The most distinctive residue at this site is a proline, set between an aspartate and an asparagine in a loop beside a valine-rich helix. It belongs to the target, a tyrosine-type recombinase/integrase from Cyanophyceae, and the binder is a 119-residue nanobody. Every structure and binding outcome here is a computed prediction, with no assay behind it.

Target sequence: MVQIQHGTVAGFVEVQFTLEFSSECDRTDIVGKRNYALLRLLWGNALRRSEVVKLNVSVFDPNSKTLKILGKGKGNQEETIDLGESTVVAIVDYLNTRPNLTPDSPLFVSVDKWKPGNRLTGDGILKILNKLCKAAGITKQMSPHRIRHSAITAALDASDGNVRKVQKLSRHSKIETLMRYDDNRQRVQAEITDMLDNLV

Starting nanobody: QVQLAETGGGLVQPGGARTLSCAASESVSNAWGMGWYRQAPGKPRELVAEINIFGKINYGDSLKGRFTISRDNAANTVNLQMNNLAPEDTALYYCNALFLKGRKLIYYWGQGTQVTVSS

Predicted starting complex, target first:
Amino acid sequence: MVQIQHGTVAGFVEVQFTLEFSSECDRTDIVGKRNYALLRLLWGNALRRSEVVKLNVSVFDPNSKTLKILGKGKGNQEETIDLGESTVVAIVDYLNTRPNLTPDSPLFVSVDKWKPGNRLTGDGILKILNKLCKAAGITKQMSPHRIRHSAITAALDASDGNVRKVQKLSRHSKIETLMRYDDNRQRVQAEITDMLDNLV
Amino acid sequence: QVQLAETGGGLVQPGGARTLSCAASESVSNAWGMGWYRQAPGKPRELVAEINIFGKINYGDSLKGRFTISRDNAANTVNLQMNNLAPEDTALYYCNALFLKGRKLIYYWGQGTQVTVSS
Repeated sequence: MVQIQHGTVAGFVEVQFTLEFSSECDRTDIVGKRNYALLRLLWGNALRRSEVVKLNVSVFDPNSKTLKILGKGKGNQEETIDLGESTVVAIVDYLNTRPNLTPDSPLFVSVDKWKPGNRLTGDGILKILNKLCKAAGITKQMSPHRIRHSAITAALDASDGNVRKVQKLSRHSKIETLMRYDDNRQRVQAEITDMLDNLV
Repeated sequence: QVQLAETGGGLVQPGGARTLSCAASESVSNAWGMGWYRQAPGKPRELVAEINIFGKINYGDSLKGRFTISRDNAANTVNLQMNNLAPEDTALYYCNALFLKGRKLIYYWGQGTQVTVSS
């Protein structure tokens, strides 16, 4: 159950986040179901905060396991991304708690007692993450950007540094931007130099 | 445990039309998706049409315009209207439905109904 095989700072954050993820999202009520679905999207698909807040119910297709998003960069063009099975289940489980959904309904809504059902804002996402961190005793700041960074780092580790494949997940337009996540690669020169040393 | 029953198959002449109906043992309004698939002998099962709980429809390649899927919540069915049928449409047609059971998404399939297009 616990994933402790990552030896980086990102790997530590991922393990701690995974451990607290289950315990802080009480999946018996709408708030916990919403937060769990939100976190799975931020982690599993590395979504940006700005991408999440724009989602309507109509862009989610449980049959094809896809989500249509407006991507940052290339002029806010639409992209269809693939969802993992657990992410689809989490979204469906959450949406089952929502009455009177229409295609234009926001995918994620606030549970604010003054304006229930309003579109969850970017600040709303930050408040959710801060509350979950506080409840879990996590002192590091968590943000959608930090979750996205951890997911991209974990994907690079899992794919043996296959930057081209990870670019599909991260949706970076420039591969150089993604290469900043692979800072451990700066030791490649030292490895090659050591190899040449050992030949003589 | 959801049971699906297809009806409306049979022999049809080229250029003809046929409506398939899929009855469900649970409310189709609770299905997160329903669809029609077909399988010709020796070929993989392929999507014909699907409709999700929000009314979004996807059609298989080159079937849009000839085939129309609809959901009838009152009759508790999902229907496939097929027009201008050709011999290459001959196949066993299956209905499916996607339900959330517990915390798992489960596809249920019918037994299929044969559509044969021949002169």

Numbering runs sequentially along each chain, with no antibody scheme. The nanobody starts with Trp32 against the target's Pro62, CDR2 beside the target's Asp61, and CDR3 along the target helix bearing Val88, Val89 and Val92. Each step makes substitutions in the best nanobody so far, the incumbent.

## Step 1: L100F

Leu100 in CDR3 rests against the target's Val92 and Asp93. Once L100F is introduced, the predicted interaction strengthens, and this variant becomes the incumbent. Phe100 keeps the same partners, so the larger ring probably just covers that stretch of helix more fully. Binder Lys56 also settles against the target's Asp61.

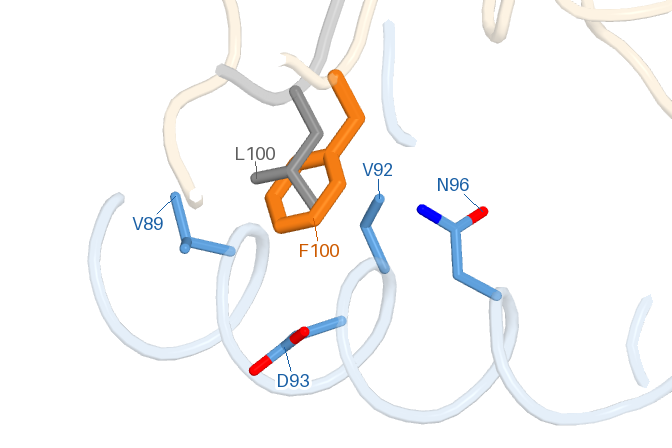
L100F by target Val89, Val92, Asp93 and Asn96, with the old side chain gray, the new one orange and target residues blue. Dashes in these pictures mark polar contacts in a single prediction; only those that persist from model to model count as bonds in the text.

## Step 2: R103N

Arg103 in CDR3 forms a salt bridge with the target's Asp93 but also lies near the target's Arg27. Once R103N is in the sequence, affinity is expected to be higher, so it carries forward. Asn103 only grazes target Val89 and Asp93. Removing the repulsion between arginines seems to be worth more than the salt bridge.

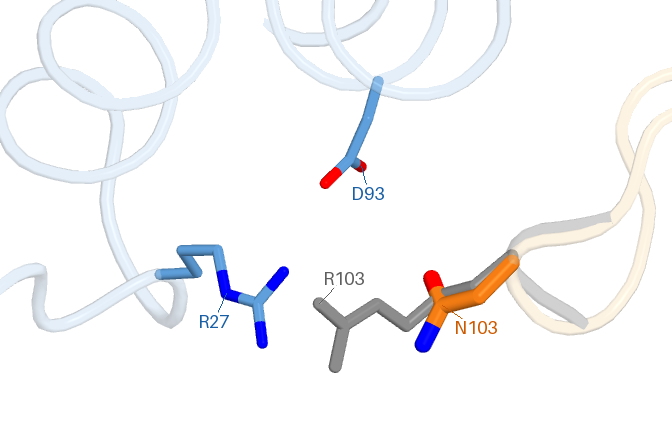
R103N with target Arg27 and Asp93.

## Step 3: G33Y

Gly33 in CDR1 makes only faint contact with the target's Asn63. In this binder, G33Y sharply reduces predicted binding and is discarded. Tyr33 hydrogen-bonds to target Asp61 and lies against Pro62 and Asn63, but the pose shifts. Binder Lys56 loses its salt bridge to Asp61, and binder Leu98 leaves Pro62. Making room for the ring may cost more than it earns in this sequence.

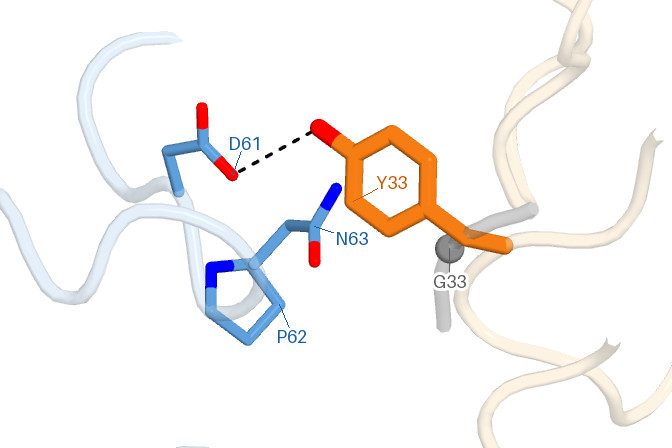
G33Y with target Asp61, Pro62 and Asn63.

## Step 4: L105I

Leu105 in CDR3 sits on the target's Val88, Val89 and Val92. With L105I, computed binding goes down steeply, and the incumbent stays. The variant has no reliable pose. Isoleucine is just as hydrophobic but branches closer to the backbone, which suggests that this patch is selective about shape.

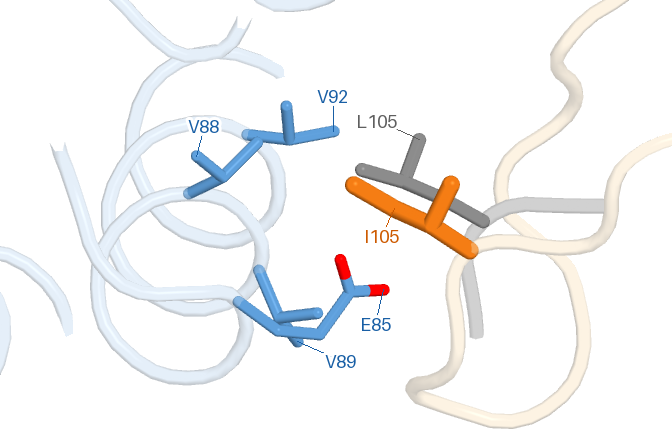
L105I with target Glu85, Val88, Val89 and Val92.

## Step 5: M34R

Met34 in CDR1 merely brushes the target's Asn63. Once M34R is introduced, the modelled interaction weakens greatly, so it is dropped. No dependable complex emerges, and so faint a contact cannot explain the loss. This residue usually points into a nanobody's core, where a charge could disturb the fold.

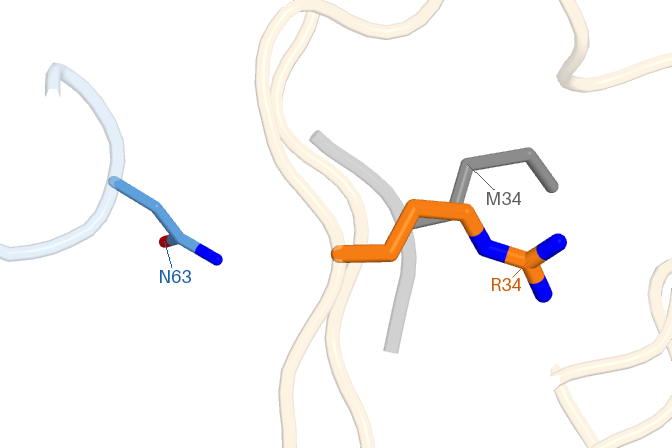
M34R with target Asn63.

## Step 6: G33Y, N58T, L105F

Gly33 grazes the target's Asn63, Asn58 in CDR2 hydrogen-bonds to its Asp61, and Leu105 covers its valine patch. Once these substitutions are in the sequence, predicted affinity is far lower, and none is kept. There is no trustworthy pose. G33Y already hurts this incumbent by itself, so the separate effects of a shorter residue at 58 and a ring at 105 are unknown.

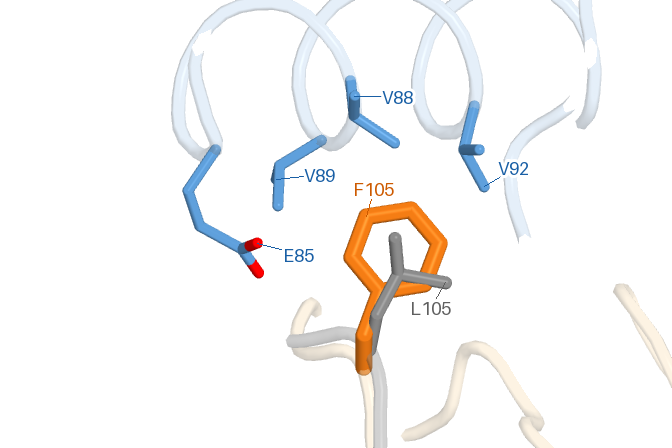
L105F laid onto the earlier design's pose, with target Glu85, Val88, Val89 and Val92.

## Step 7: G33S, F54G, F100E

Gly33 is close to the target's Asn63, Phe54 in CDR2 leans on its Val57, and Phe100 lies on its Val92 and Asp93. In this binder, the combination strongly reduces computed binding, and the incumbent holds. The variant cannot be placed with confidence. Losing both aromatic rings and putting a carboxylate near Asp93 are plausible causes, but neither is isolated.

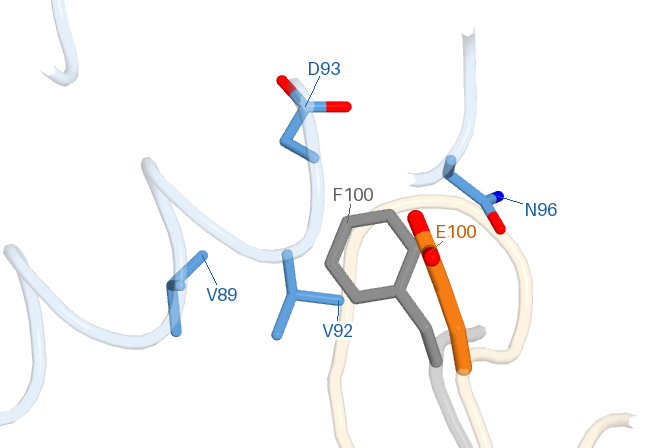
F100E laid onto the earlier design's pose, with target Val89, Val92, Asp93 and Asn96.

## Step 8: Y107H

Tyr107 in CDR3 is only just in contact with the target's Asn63. With Y107H, predicted binding stays roughly put, and the incumbent is retained. His107 meets Asn63 just as lightly, so in this pose the position seems to contribute little with either ring.

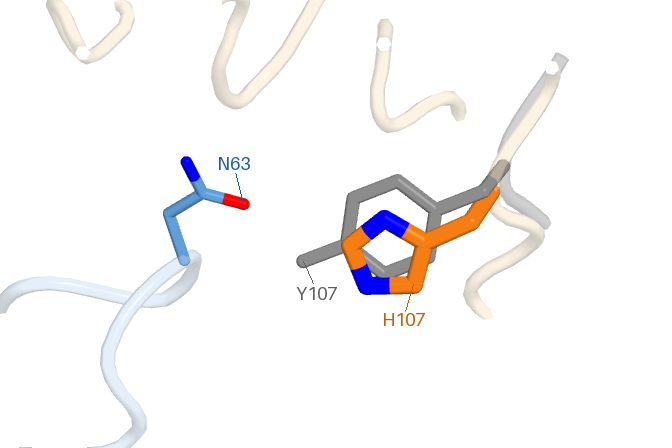
Y107H with target Asn63.

## Step 9: N58K, F100L, L105K

Asn58 hydrogen-bonds to the target's Asp61, while Phe100 and Leu105 lie along the target helix. Once these substitutions are introduced, the predicted interaction weakens, and they are set aside. The nanobody docks differently: Leu100 meets target Ser58 and Pro103, Lys105 touches Pro103 and forms a salt bridge with target Asp104, and Lys58 skims target Asn100. Lysine is a poor match for valines and may drive the move, though it is not tested alone.

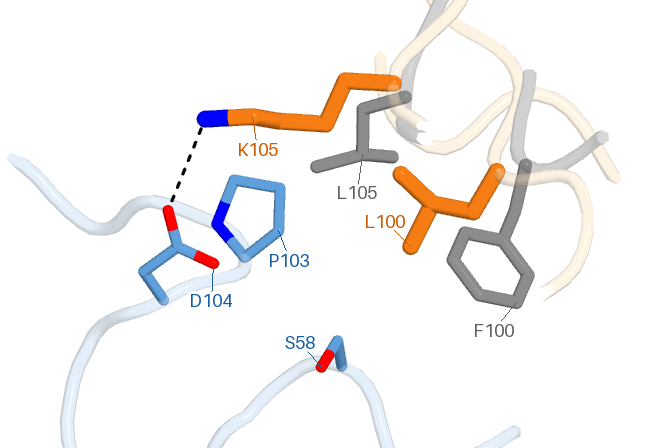
L105K and F100L with target Ser58, Pro103 and Asp104, the old binder laid onto the new pose.

## Step 10: F100Y

Phe100 contacts the target's Val92 and Asp93. Once F100Y is in the sequence, affinity is expected to be about unchanged, so Phe100 remains. Tyr100 keeps those contacts, reaches target Asn96 and hydrogen-bonds to Asp93. The new bond may only repay the cost of pulling water off its polar partners.

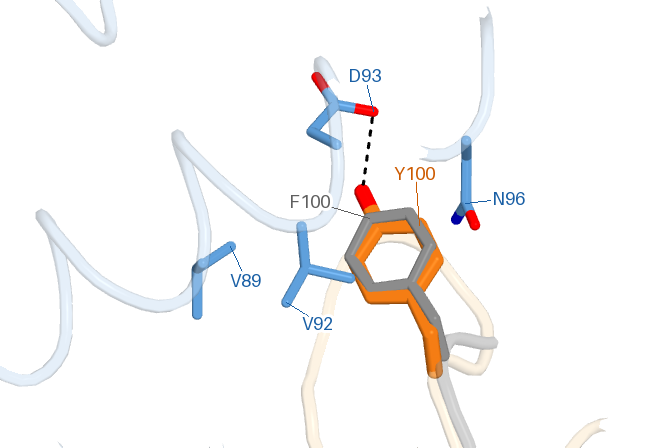
F100Y with target Val89, Val92, Asp93 and Asn96.

## Step 11: L98W, F100Y, L105P

In CDR3, Leu98 touches the target's Pro62 and Asn63, Phe100 its Val92 and Asp93, and Leu105 its valine patch. In this binder, the set greatly reduces predicted binding and is rejected. No convincing pose results. Since F100Y is tolerated alone, suspicion falls on tryptophan crowding the target loop, proline distorting CDR3, or both.

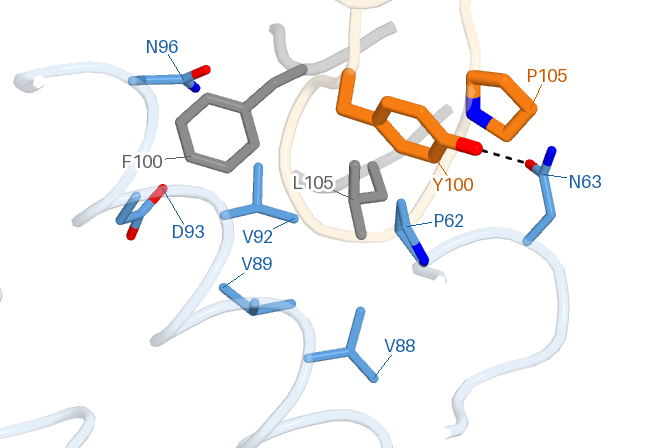
F100Y and L105P with target Pro62, Asn63, Val88, Val89, Val92, Asp93 and Asn96.

## Step 12: G33Y, F100L, Y107H

Gly33 and Tyr107 both skim the target's Asn63, and Phe100 rests on its Val92 and Asp93. With these substitutions, computed binding goes up, and the variant becomes the incumbent.

The pose shifts. Tyr33 hydrogen-bonds to target Asp61 and lies along the loop through Pro62 and Asn63. His107 hydrogen-bonds to Asn63, and Leu100 meets target Val89 as well as Val92 and Asp93. Binder Trp32 gains contact with target Phe60 and a hydrogen bond to Asn96, which binder Asn30 now also touches. Binder Lys56 loses its salt bridge to Asp61, while binder Glu50 escapes that residue's like charge.

Individually, Tyr33 is much worse, Leu100 trails Phe100, and His107 is neutral, so the gain appears to come from the combination. Perhaps the smaller residues at 100 and 107 let the nanobody settle around the new tyrosine.

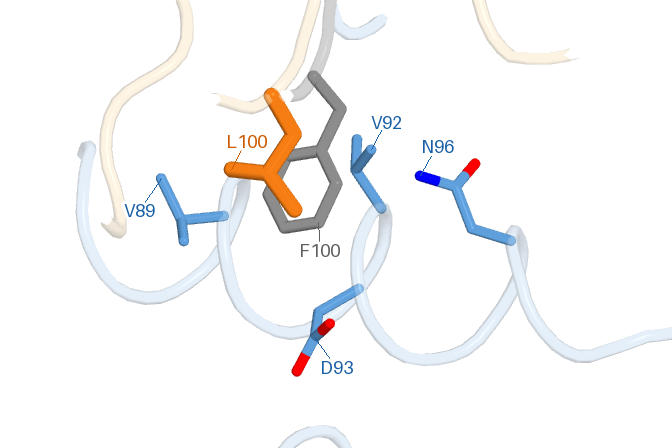
F100L with target Val89, Val92, Asp93 and Asn96.

## Step 13: F54G, K104R, L105K

Phe54 now nestles among the target's Val57, Leu101, Thr102 and Pro103. Lys104 in CDR3 grazes target Val89, and Leu105 covers the valine patch. Once these substitutions are introduced, the modelled interaction weakens drastically, and the incumbent stands. The pose is unreliable. Stripping two hydrophobic anchors is a likelier cause than the conservative change at 104, though the effects cannot be separated.

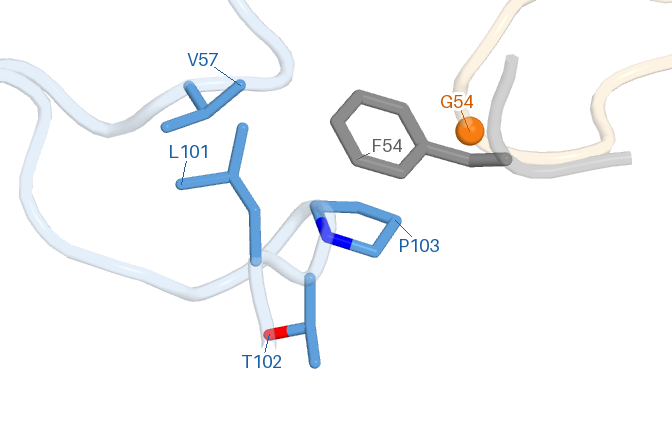
F54G laid onto the earlier design's pose, with target Val57, Leu101, Thr102 and Pro103.

## Step 14: Y33S, L100S, L105I

Tyr33 holds the target loop from Asp61 to Asn63, while Leu100 and Leu105 share the target helix. Once these substitutions are in the sequence, predicted affinity is much lower, so none carries forward. No credible complex forms. The serines probably give up too much packing, and L105I has already proved damaging alone in an earlier incumbent.

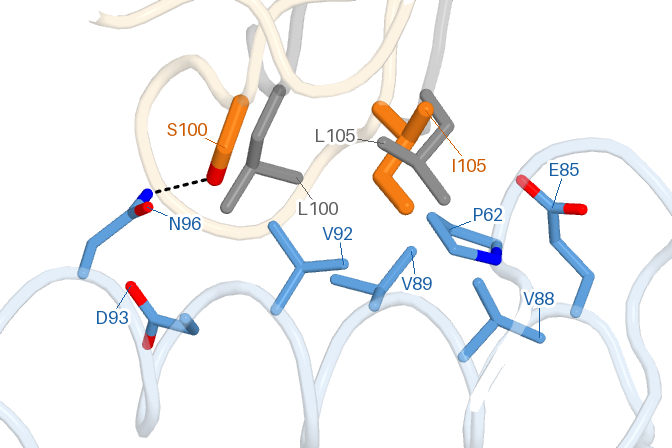
L105I and L100S with target Pro62, Glu85, Val88, Val89, Val92, Asp93 and Asn96.

## Step 15: W32E

Trp32 in CDR1 fits among the target's Phe60, Pro62, Val92, Leu95 and Leu101, and hydrogen-bonds to its Asn96. In this binder, W32E severely reduces computed binding and is discarded. The prediction gives no firm pose. Glutamate presumably cannot fill the space left by the indole, and it brings a charge into nonpolar surroundings.

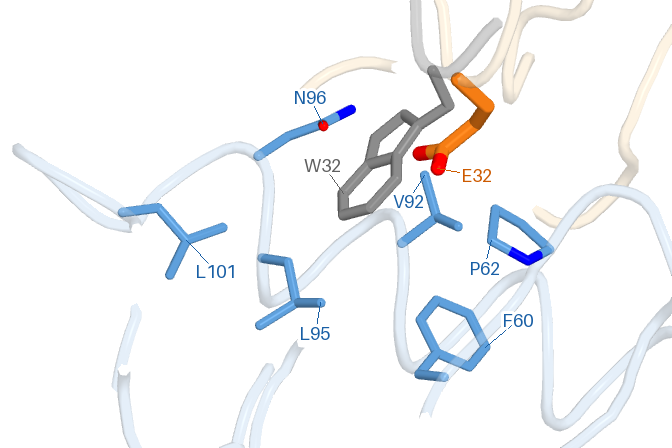
W32E laid onto the earlier design's pose, with target Phe60, Pro62, Val92, Leu95, Asn96 and Leu101.

## Step 16: L98R

Leu98 presses on the target's Pro62. With L98R, predicted binding goes down a long way, and the incumbent is unchanged. The variant's placement is uncertain. A long, charged side chain probably fits badly against the proline ring, where leucine offers compact nonpolar contact.

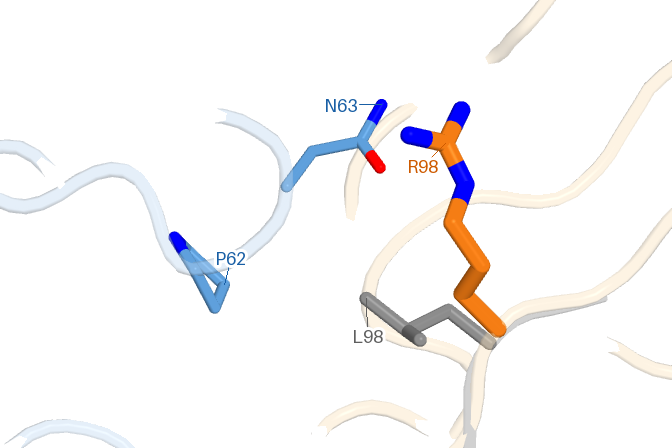
L98R laid onto the earlier design's pose, with target Pro62 and Asn63.

## What this target wants

The best design comes from step 12. It differs from the start by G33Y, R103N and Y107H, with position 100 back at leucine. Its predicted binding is far better than the starting nanobody's, and its interface is modelled with confidence.

Final nanobody: QVQLAETGGGLVQPGGARTLSCAASESVSNAWYMGWYRQAPGKPRELVAEINIFGKINYGDSLKGRFTISRDNAANTVNLQMNNLAPEDTALYYCNALFLKGNKLIHYWGQGTQVTVSS

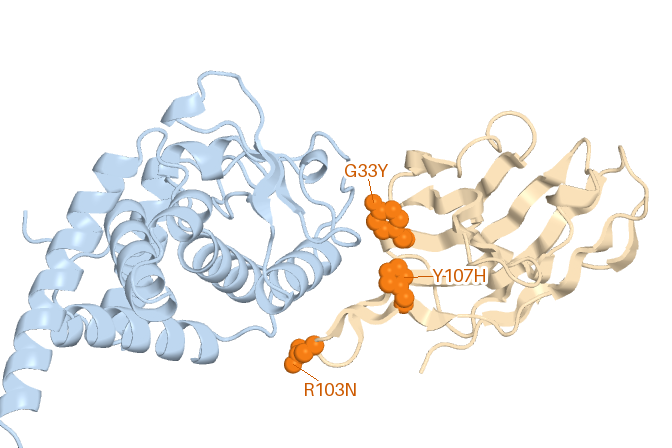
The final complex, with the target pale blue, the binder pale orange and side chains that differ from the start as orange spheres.

The predictions favor a hydrophobic center on the binder: tryptophan at 32 between the target's Pro62 and its helix, leucine at 98 on that proline, and leucine at 105 on Val88, Val89 and Val92. Phe54 covers the target's Val57 and Leu101, although it is never changed alone. Position 100 accepts leucine, phenylalanine or tyrosine, with the preference apparently depending on the rest of the interface.

At the polar rim, they favor neutral asparagine over arginine at 103, near the target's Arg27. They also favor Tyr33 and His107 hydrogen-bonding to the target's Asp61 and Asn63, but as a package with Leu100.

They disfavor glutamate at 32, arginine at 34 or 98, and Tyr33 added alone. Above all, they favor leaving Leu105 in place: every variant that replaces it is predicted to bind worse, even the one that only swaps in isoleucine.